Researcher: The target is a histidine kinase from Actinomycetota, possibly just one domain of it: MLTDRGLDAAVSGLAERCPVPVAVDIDVDPRPPGAIETAAYYVVAESLTNVGKHAGARSAAVEIHRDGPQLSIEVRDDGHGGASRTPGSGLEGLAQRVEALDGSLTIASPPGGPTIVRAELPCAS

The site is a face of beta strands with adjoining loops. The starting binder is a nanobody: QVQLVESGGGLVQAGGSLRLSCAASGSIFRKYSTGWYRQAPGKQRELVAAIFARGLTMYADSVKGRFTLSRDNAKNTVYLQMNSLKPEDTAVYYCNVSAREIYWGQGTQVTVSS

Modelled complex:
Amino acid sequence: MLTDRGLDAAVSGLAERCPVPVAVDIDVDPRPPGAIETAAYYVVAESLTNVGKHAGARSAAVEIHRDGPQLSIEVRDDGHGGASRTPGSGLEGLAQRVEALDGSLTIASPPGGPTIVRAELPCAS
Amino acid sequence: QVQLVESGGGLVQAGGSLRLSCAASGSIFRKYSTGWYRQAPGKQRELVAAIFARGLTMYADSVKGRFTLSRDNAKNTVYLQMNSLKPEDTAVYYCNVSAREIYWGQGTQVTVSS
């Protein structure tokens, strides 16, 4: 789906499979380079998986857009927080992949919530 | 680095309305998501409404149709219009900006009497 239809279609598919409602807004024209697009997809996939497994969330939202030379991704849920980049976690592995592309991934998940995963990936315009 | 100032709280009768404002220092406001959370005594802080950099919104189910979040990027301010208020809406309301860290305001009390 990602290769054939781009990030909007692929992320919308992830949102449909999430056990809670997910609002999606994606504006990534022109289409990102394949490696960047794939990394953005996995940021959303892992974040929404965590919404379904851990958060006690009732809803989530995904926004992806170009911000100058960067692609910005934010996933937020309304759950009770407590997520982190622990060694061996899916979030830590994802952060390492994002960082290998000269991007950044940050997670803010205080006790009581929210959980916010933000990534920025180089996407020269 | 980011300072947030909430205003507009107060005491209101059930069925009434209030409008909360949150003014942010600096220009990073438009690049990041912002929103309102609330905490009632003895409860965990919970989402009320959030708005993303490009205008995508989230609302708690308990406030959908009654509360409207909007943002004025020229004034670095987010607003929460609260209509049809219920005693269950009584809480301290906190605004936030979610940059690399989550910055929180000091909170504004909303009390809805029956």

How are its variants judged?

Modeller: Structures and outcomes alike are computed, not measured, with each effect coming from a comparison of predicted interfaces. Every variant is built on and compared with the parent sequence, the best design so far. Numbering is sequential along each chain, not an antibody scheme.

Researcher: What does T34S/R100E do to the binder?

Modeller: It outperforms the start in silico and becomes the parent sequence. Neither old residue has a steady contact, whereas S34 in CDR1 grazes target R76 and E100 in CDR3 grazes target R118. Reversing a positive charge near an arginine may help, but neither mutation is tested alone.

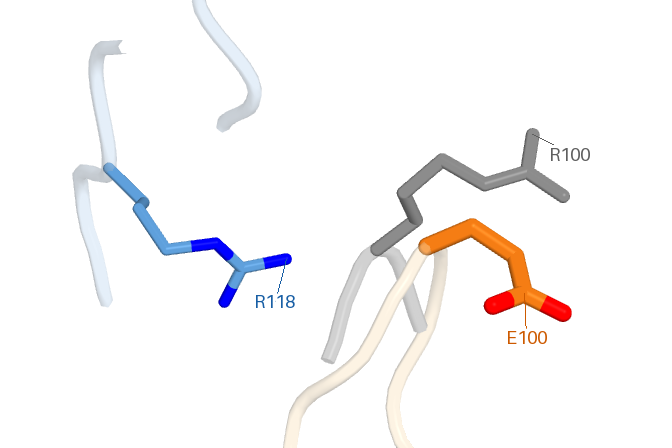
R100E beside target R118, with the old side chain gray, the new one orange and target residues blue. These views use one predicted model apiece and draw its polar contacts as dashes; a bond that most other predictions lack is treated as absent in the text.

Researcher: And M58W, in CDR2?

Modeller: It underperforms badly in silico. Methionine lies against target A60, A61, R76 and D77, while tryptophan meets target A23 and S59 instead. Binder S33 also loses its hydrogen bond to target R76. The rigid ring probably cannot settle where the flexible chain does.

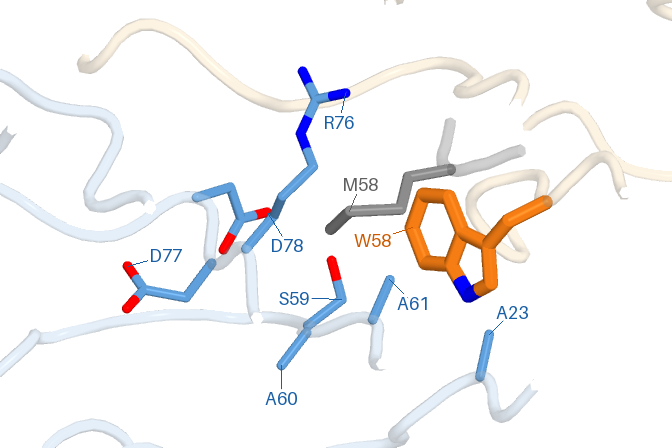
M58W with target A23, S59, A60, A61, R76 and D77.

Researcher: What about F52Y, in the same loop?

Modeller: In silico, it underperforms by a wide margin. Phenylalanine rests on target A61, E63, E74 and R76, but with tyrosine no reliable binding arrangement emerges. There may be no room for the added hydroxyl.

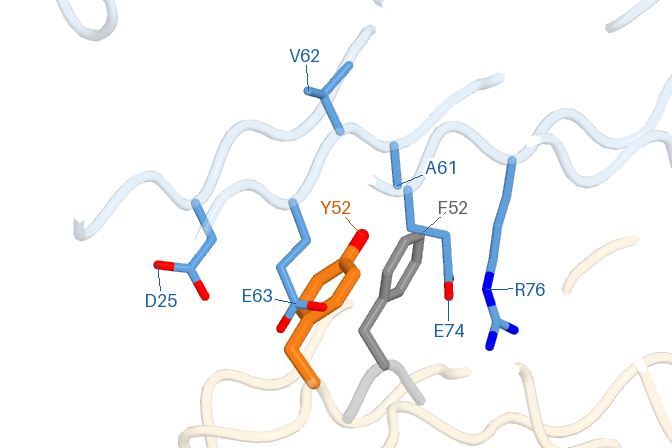
F52Y with target A61, E63, E74 and R76.

Researcher: How does F52L fare?

Modeller: It underperforms in silico. Leucine covers the same four target residues, and binder G55 gains a backbone hydrogen bond to target E63. However, binder S98 loses its hydrogen bond to target R76, which may contribute to the drop.

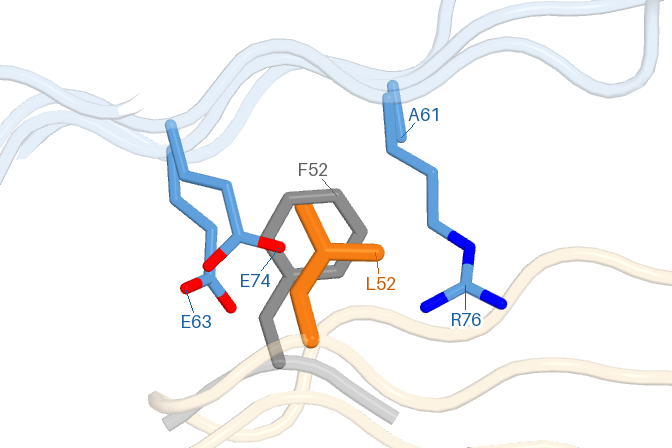
F52L against target A61, E63, E74 and R76.

Researcher: What happens with R54K/N96M/S98T?

Modeller: This variant underperforms heavily in silico. In CDR2, K54 keeps arginine's contacts with target E63 and H65. In CDR3, M96 only brushes the target, as asparagine does, and T98 still bonds to target R76 but loses the backbone bond to target R118. These modest shifts do not explain so large a drop.

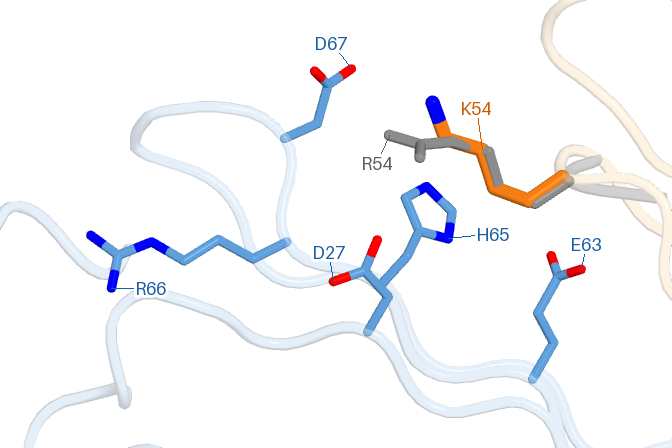
R54K near target D27, E63 and H65.

Researcher: And F52K?

Modeller: It underperforms sharply in silico, and the binder cannot be placed with confidence. Although target E63 and E74 are acidic, this spot seems to prefer a nonpolar group lying across their side chains, and target R76 could repel lysine.

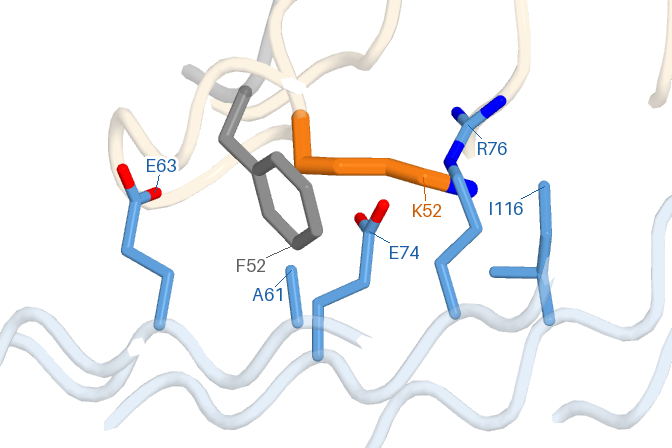
F52K laid onto the earlier design's pose, with target A61, E63, E74 and R76.

Researcher: What does S33A do in CDR1?

Modeller: The variant greatly underperforms in silico. Serine hydrogen-bonds to both target E74 and R76, and alanine leaves no dependable pose. Since only a hydroxyl is removed, those bonds look like an anchor.

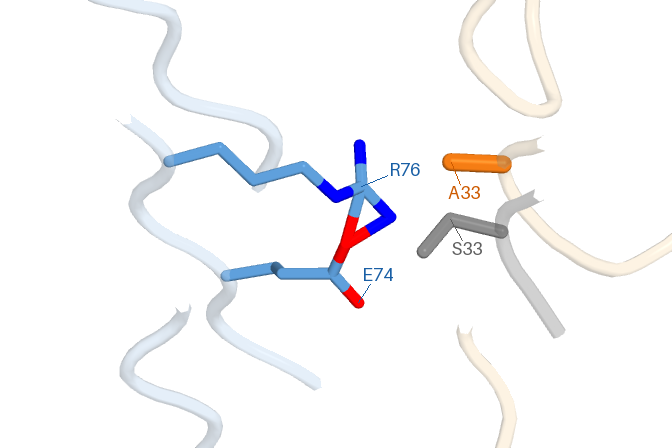
S33A with target E74 and R76.

Researcher: How about F52L/S98G/A99V?

Modeller: Together they outperform the parent sequence in silico, and all three are carried forward. L52 keeps phenylalanine's partners. G98 gives up serine's bond to target R76, while it and V99 retain backbone bonds to target R118. Binder A53 moves its backbone bond from target E63 to E74, binder G55 picks up E63, and binder E46 forms a salt bridge with target R58. Since F52L alone underperforms, the CDR3 mutations appear to matter, by themselves or in concert with it.

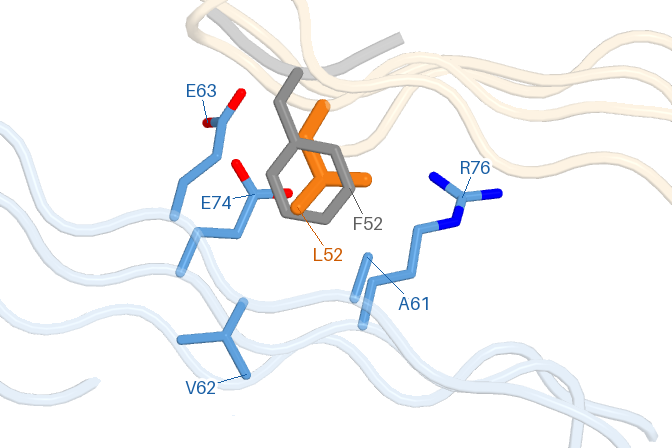
F52L amid target A61, V62, E63, E74 and R76.

Researcher: And S33D/S34T/L52T?

Modeller: That underperforms severely in silico, with no trustworthy pose. Aspartate would put a negative charge by target E74, and threonine offers less nonpolar surface than L52. Either could be responsible, and reverting position 34 is not separated from them.

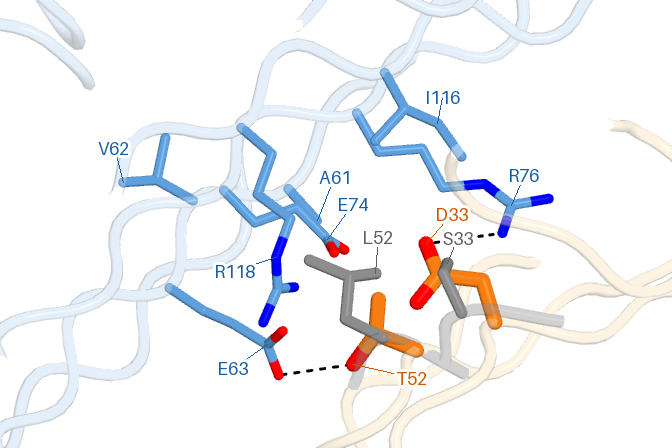
L52T and S33D with target A61, E63, E74 and R76.

Researcher: What comes of R30S, in CDR1?

Modeller: It outperforms in silico and joins the parent sequence. Neither residue touches the target steadily. Elsewhere, binder Y32 gains packing against target R118, while the binder's E46 salt bridge and G98 backbone bond disappear. The contacts offer no clear explanation.

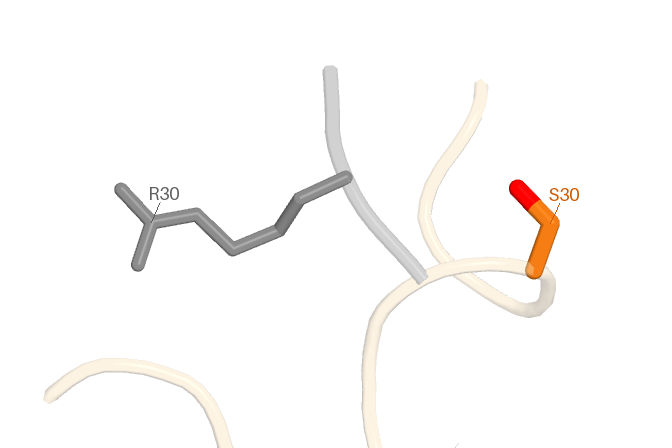
R30S, with the old binder laid onto the new pose and no target residue near enough to draw.

Researcher: What about G98Q?

Modeller: In silico it underperforms by a long way. Glycine only skims target I116, whereas glutamine packs against target A108 and I116 and bonds to R118. But binder N96 loses a hydrogen bond to target R76, and binder I102 loses target I116, so the new contacts may come at its neighbours' expense.

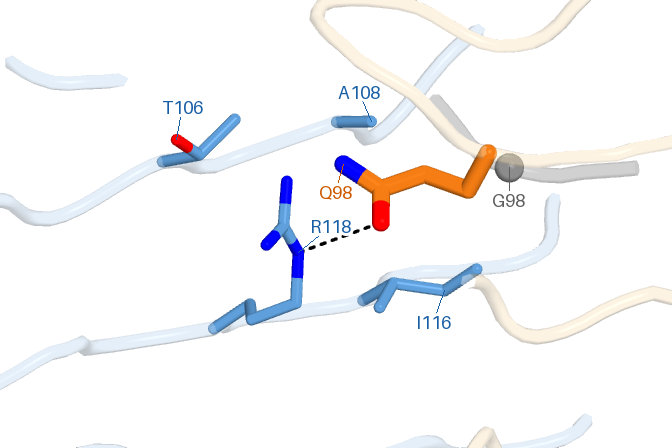
G98Q with target T106, A108, I116 and R118.

Researcher: And S33K/A53G/R54L?

Modeller: It underperforms drastically in silico, and its placement is uncertain. It removes the serine that bridges target E74 and R76, along with the arginine lying on target E63 and H65. Given S33A, losing the serine may be enough, though these mutations are not separated.

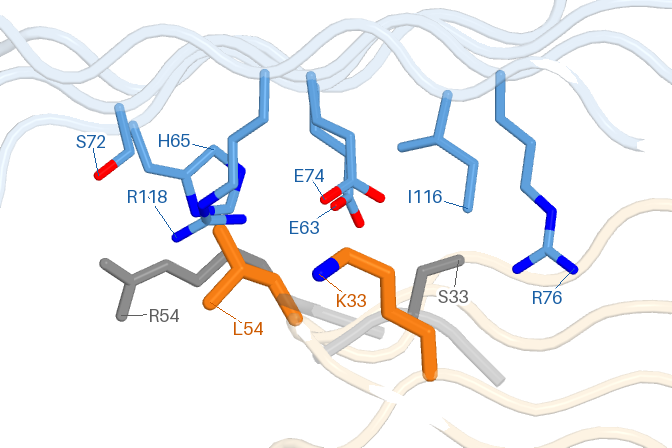
R54L and S33K with target E63, H65, E74 and R76.

Researcher: How does I102F do, in CDR3?

Modeller: It strongly underperforms in silico. Both side chains contact target A108, P110, P114 and I116, but binder W104 now loses target P114, and binder N96 its bond to target R76. The larger ring may crowd this nonpolar patch.

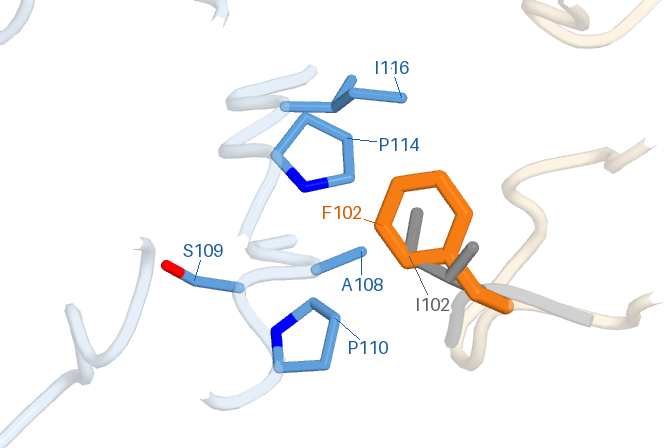
I102F against target A108, P110, P114 and I116.

Researcher: And A50Q, in CDR2?

Modeller: This mutation underperforms markedly in silico. Glutamine keeps alanine's packing against target R76 and adds a hydrogen bond to it, while binder Y32 comes off target R118. The longer side chain may shift the fit, though the contacts hardly account for the size of the loss.

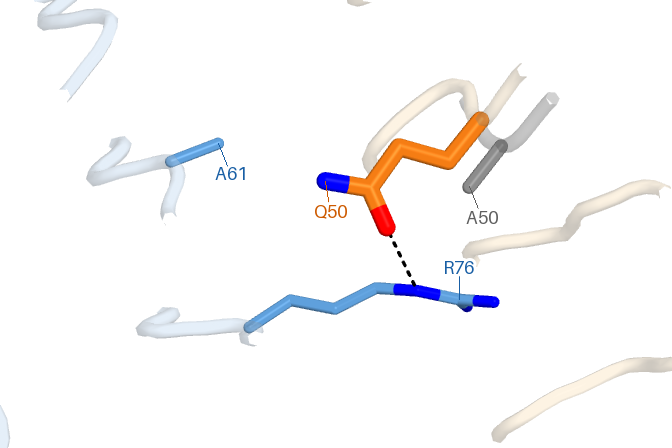
A50Q with target A61 and R76.

Researcher: What does A50D/L52R/R54T give?

Modeller: A variant that underperforms steeply in silico and has no convincing pose. Two nonpolar residues against target R76 become charged, and the side chain on target E63 and H65 shortens. L52R echoes F52K, but cannot be singled out.

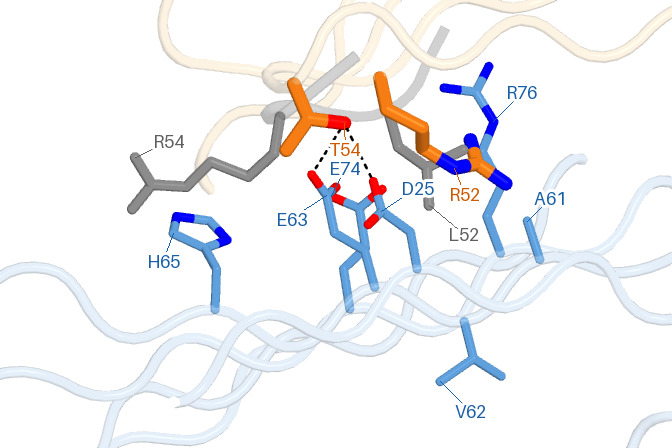
L52R and R54T with target A61, E63, H65, E74 and R76.

Researcher: And S30G/A53K/G98A?

Modeller: By a large margin, it underperforms in silico. Position 30 still has no steady contact, the backbone bond at 53 switches from target E74 to E63, and A98 gains one to target R118. Binder Y32 loses its packing on that arginine, but no single cause is clear.

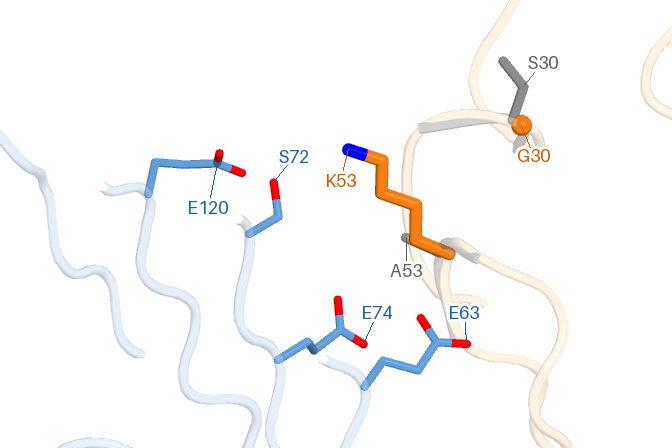
A53K and S30G with target E63, S72, E74 and E120.

Researcher: What happens with G98Y?

Modeller: It underperforms the parent sequence in silico. Unlike glycine, tyrosine bonds to target T106 and spreads over A108, I116 and R118. Meanwhile, CDR2 loses contacts that its L52, A53 and L56 make with target R76, E74 and E63, respectively. As with glutamine, local gains seem to cost contacts elsewhere, although bulk alone cannot explain why tyrosine suffers less.

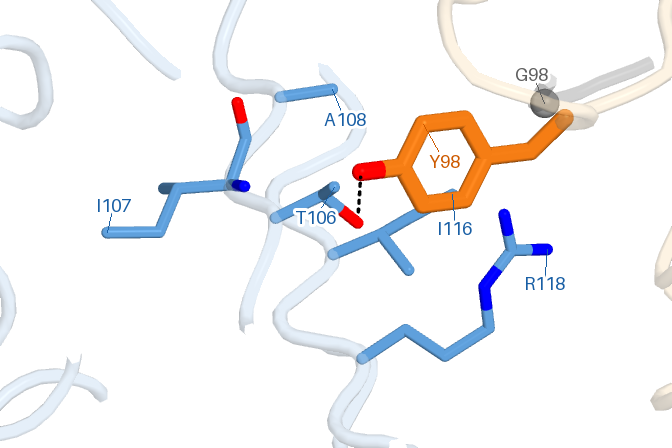
G98Y with target T106, A108, I116 and R118.

Researcher: How about A53Y/N96Q?

Modeller: The pair underperforms substantially in silico. Y53 adds packing against target E63, S72 and E74, but its backbone bond moves from E74 to E63. Q96 keeps the bond to target R76. The same switch accompanies A53K, hinting that larger residues reseat CDR2, though neither variant isolates position 53.

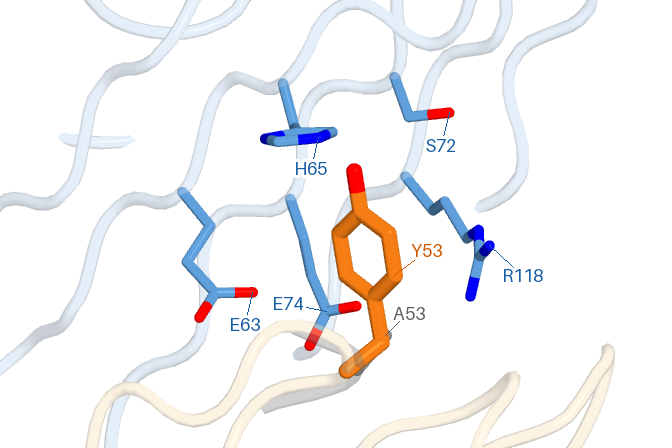
A53Y with target E63, S72 and E74.

Researcher: Which design is best overall?

Modeller: The one carrying R30S/T34S/F52L/S98G/A99V/R100E. It far outperforms the start in silico, and its interface is predicted with confidence: QVQLVESGGGLVQAGGSLRLSCAASGSIFSKYSSGWYRQAPGKQRELVAAILARGLTMYADSVKGRFTLSRDNAKNTVYLQMNSLKPEDTAVYYCNVGVEEIYWGQGTQVTVSS

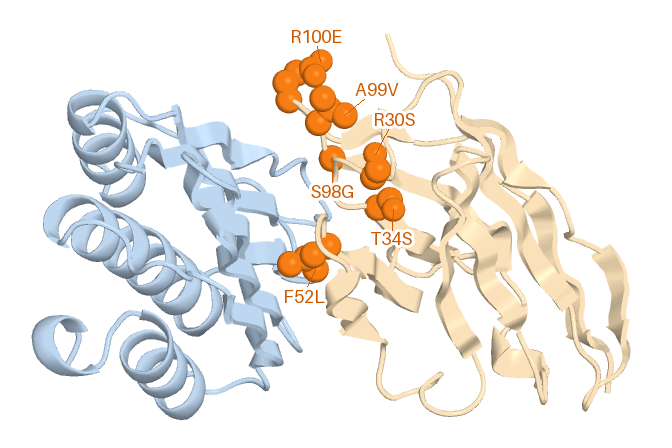
The final complex, with the target pale blue, the binder pale orange and side chains that differ from the start as orange spheres.

Researcher: So what does this target want from a binder?

Modeller: The predictions favor compact side chains against the charged strand residues E63, E74 and R76. On the binder, that means the hydroxyl of S33, a small A50, a nonpolar residue at 52 and a flexible M58, supported by CDR2 backbone hydrogen bonds and the N96 bond to target R76. Leucine at 52 is favored only in the company of G98 and V99. The target's nonpolar patch around P114 and I116 suits binder I102, with framework Y37 and W104 also resting on P114. The favored designs also shed binder arginines at the fringe, at 30 and 100.

The predictions argue against replacing S33, putting polar or charged groups at 52, and enlarging 50, 58, 98 or 102. An added contact is no guarantee of better predicted binding, especially when it displaces existing ones.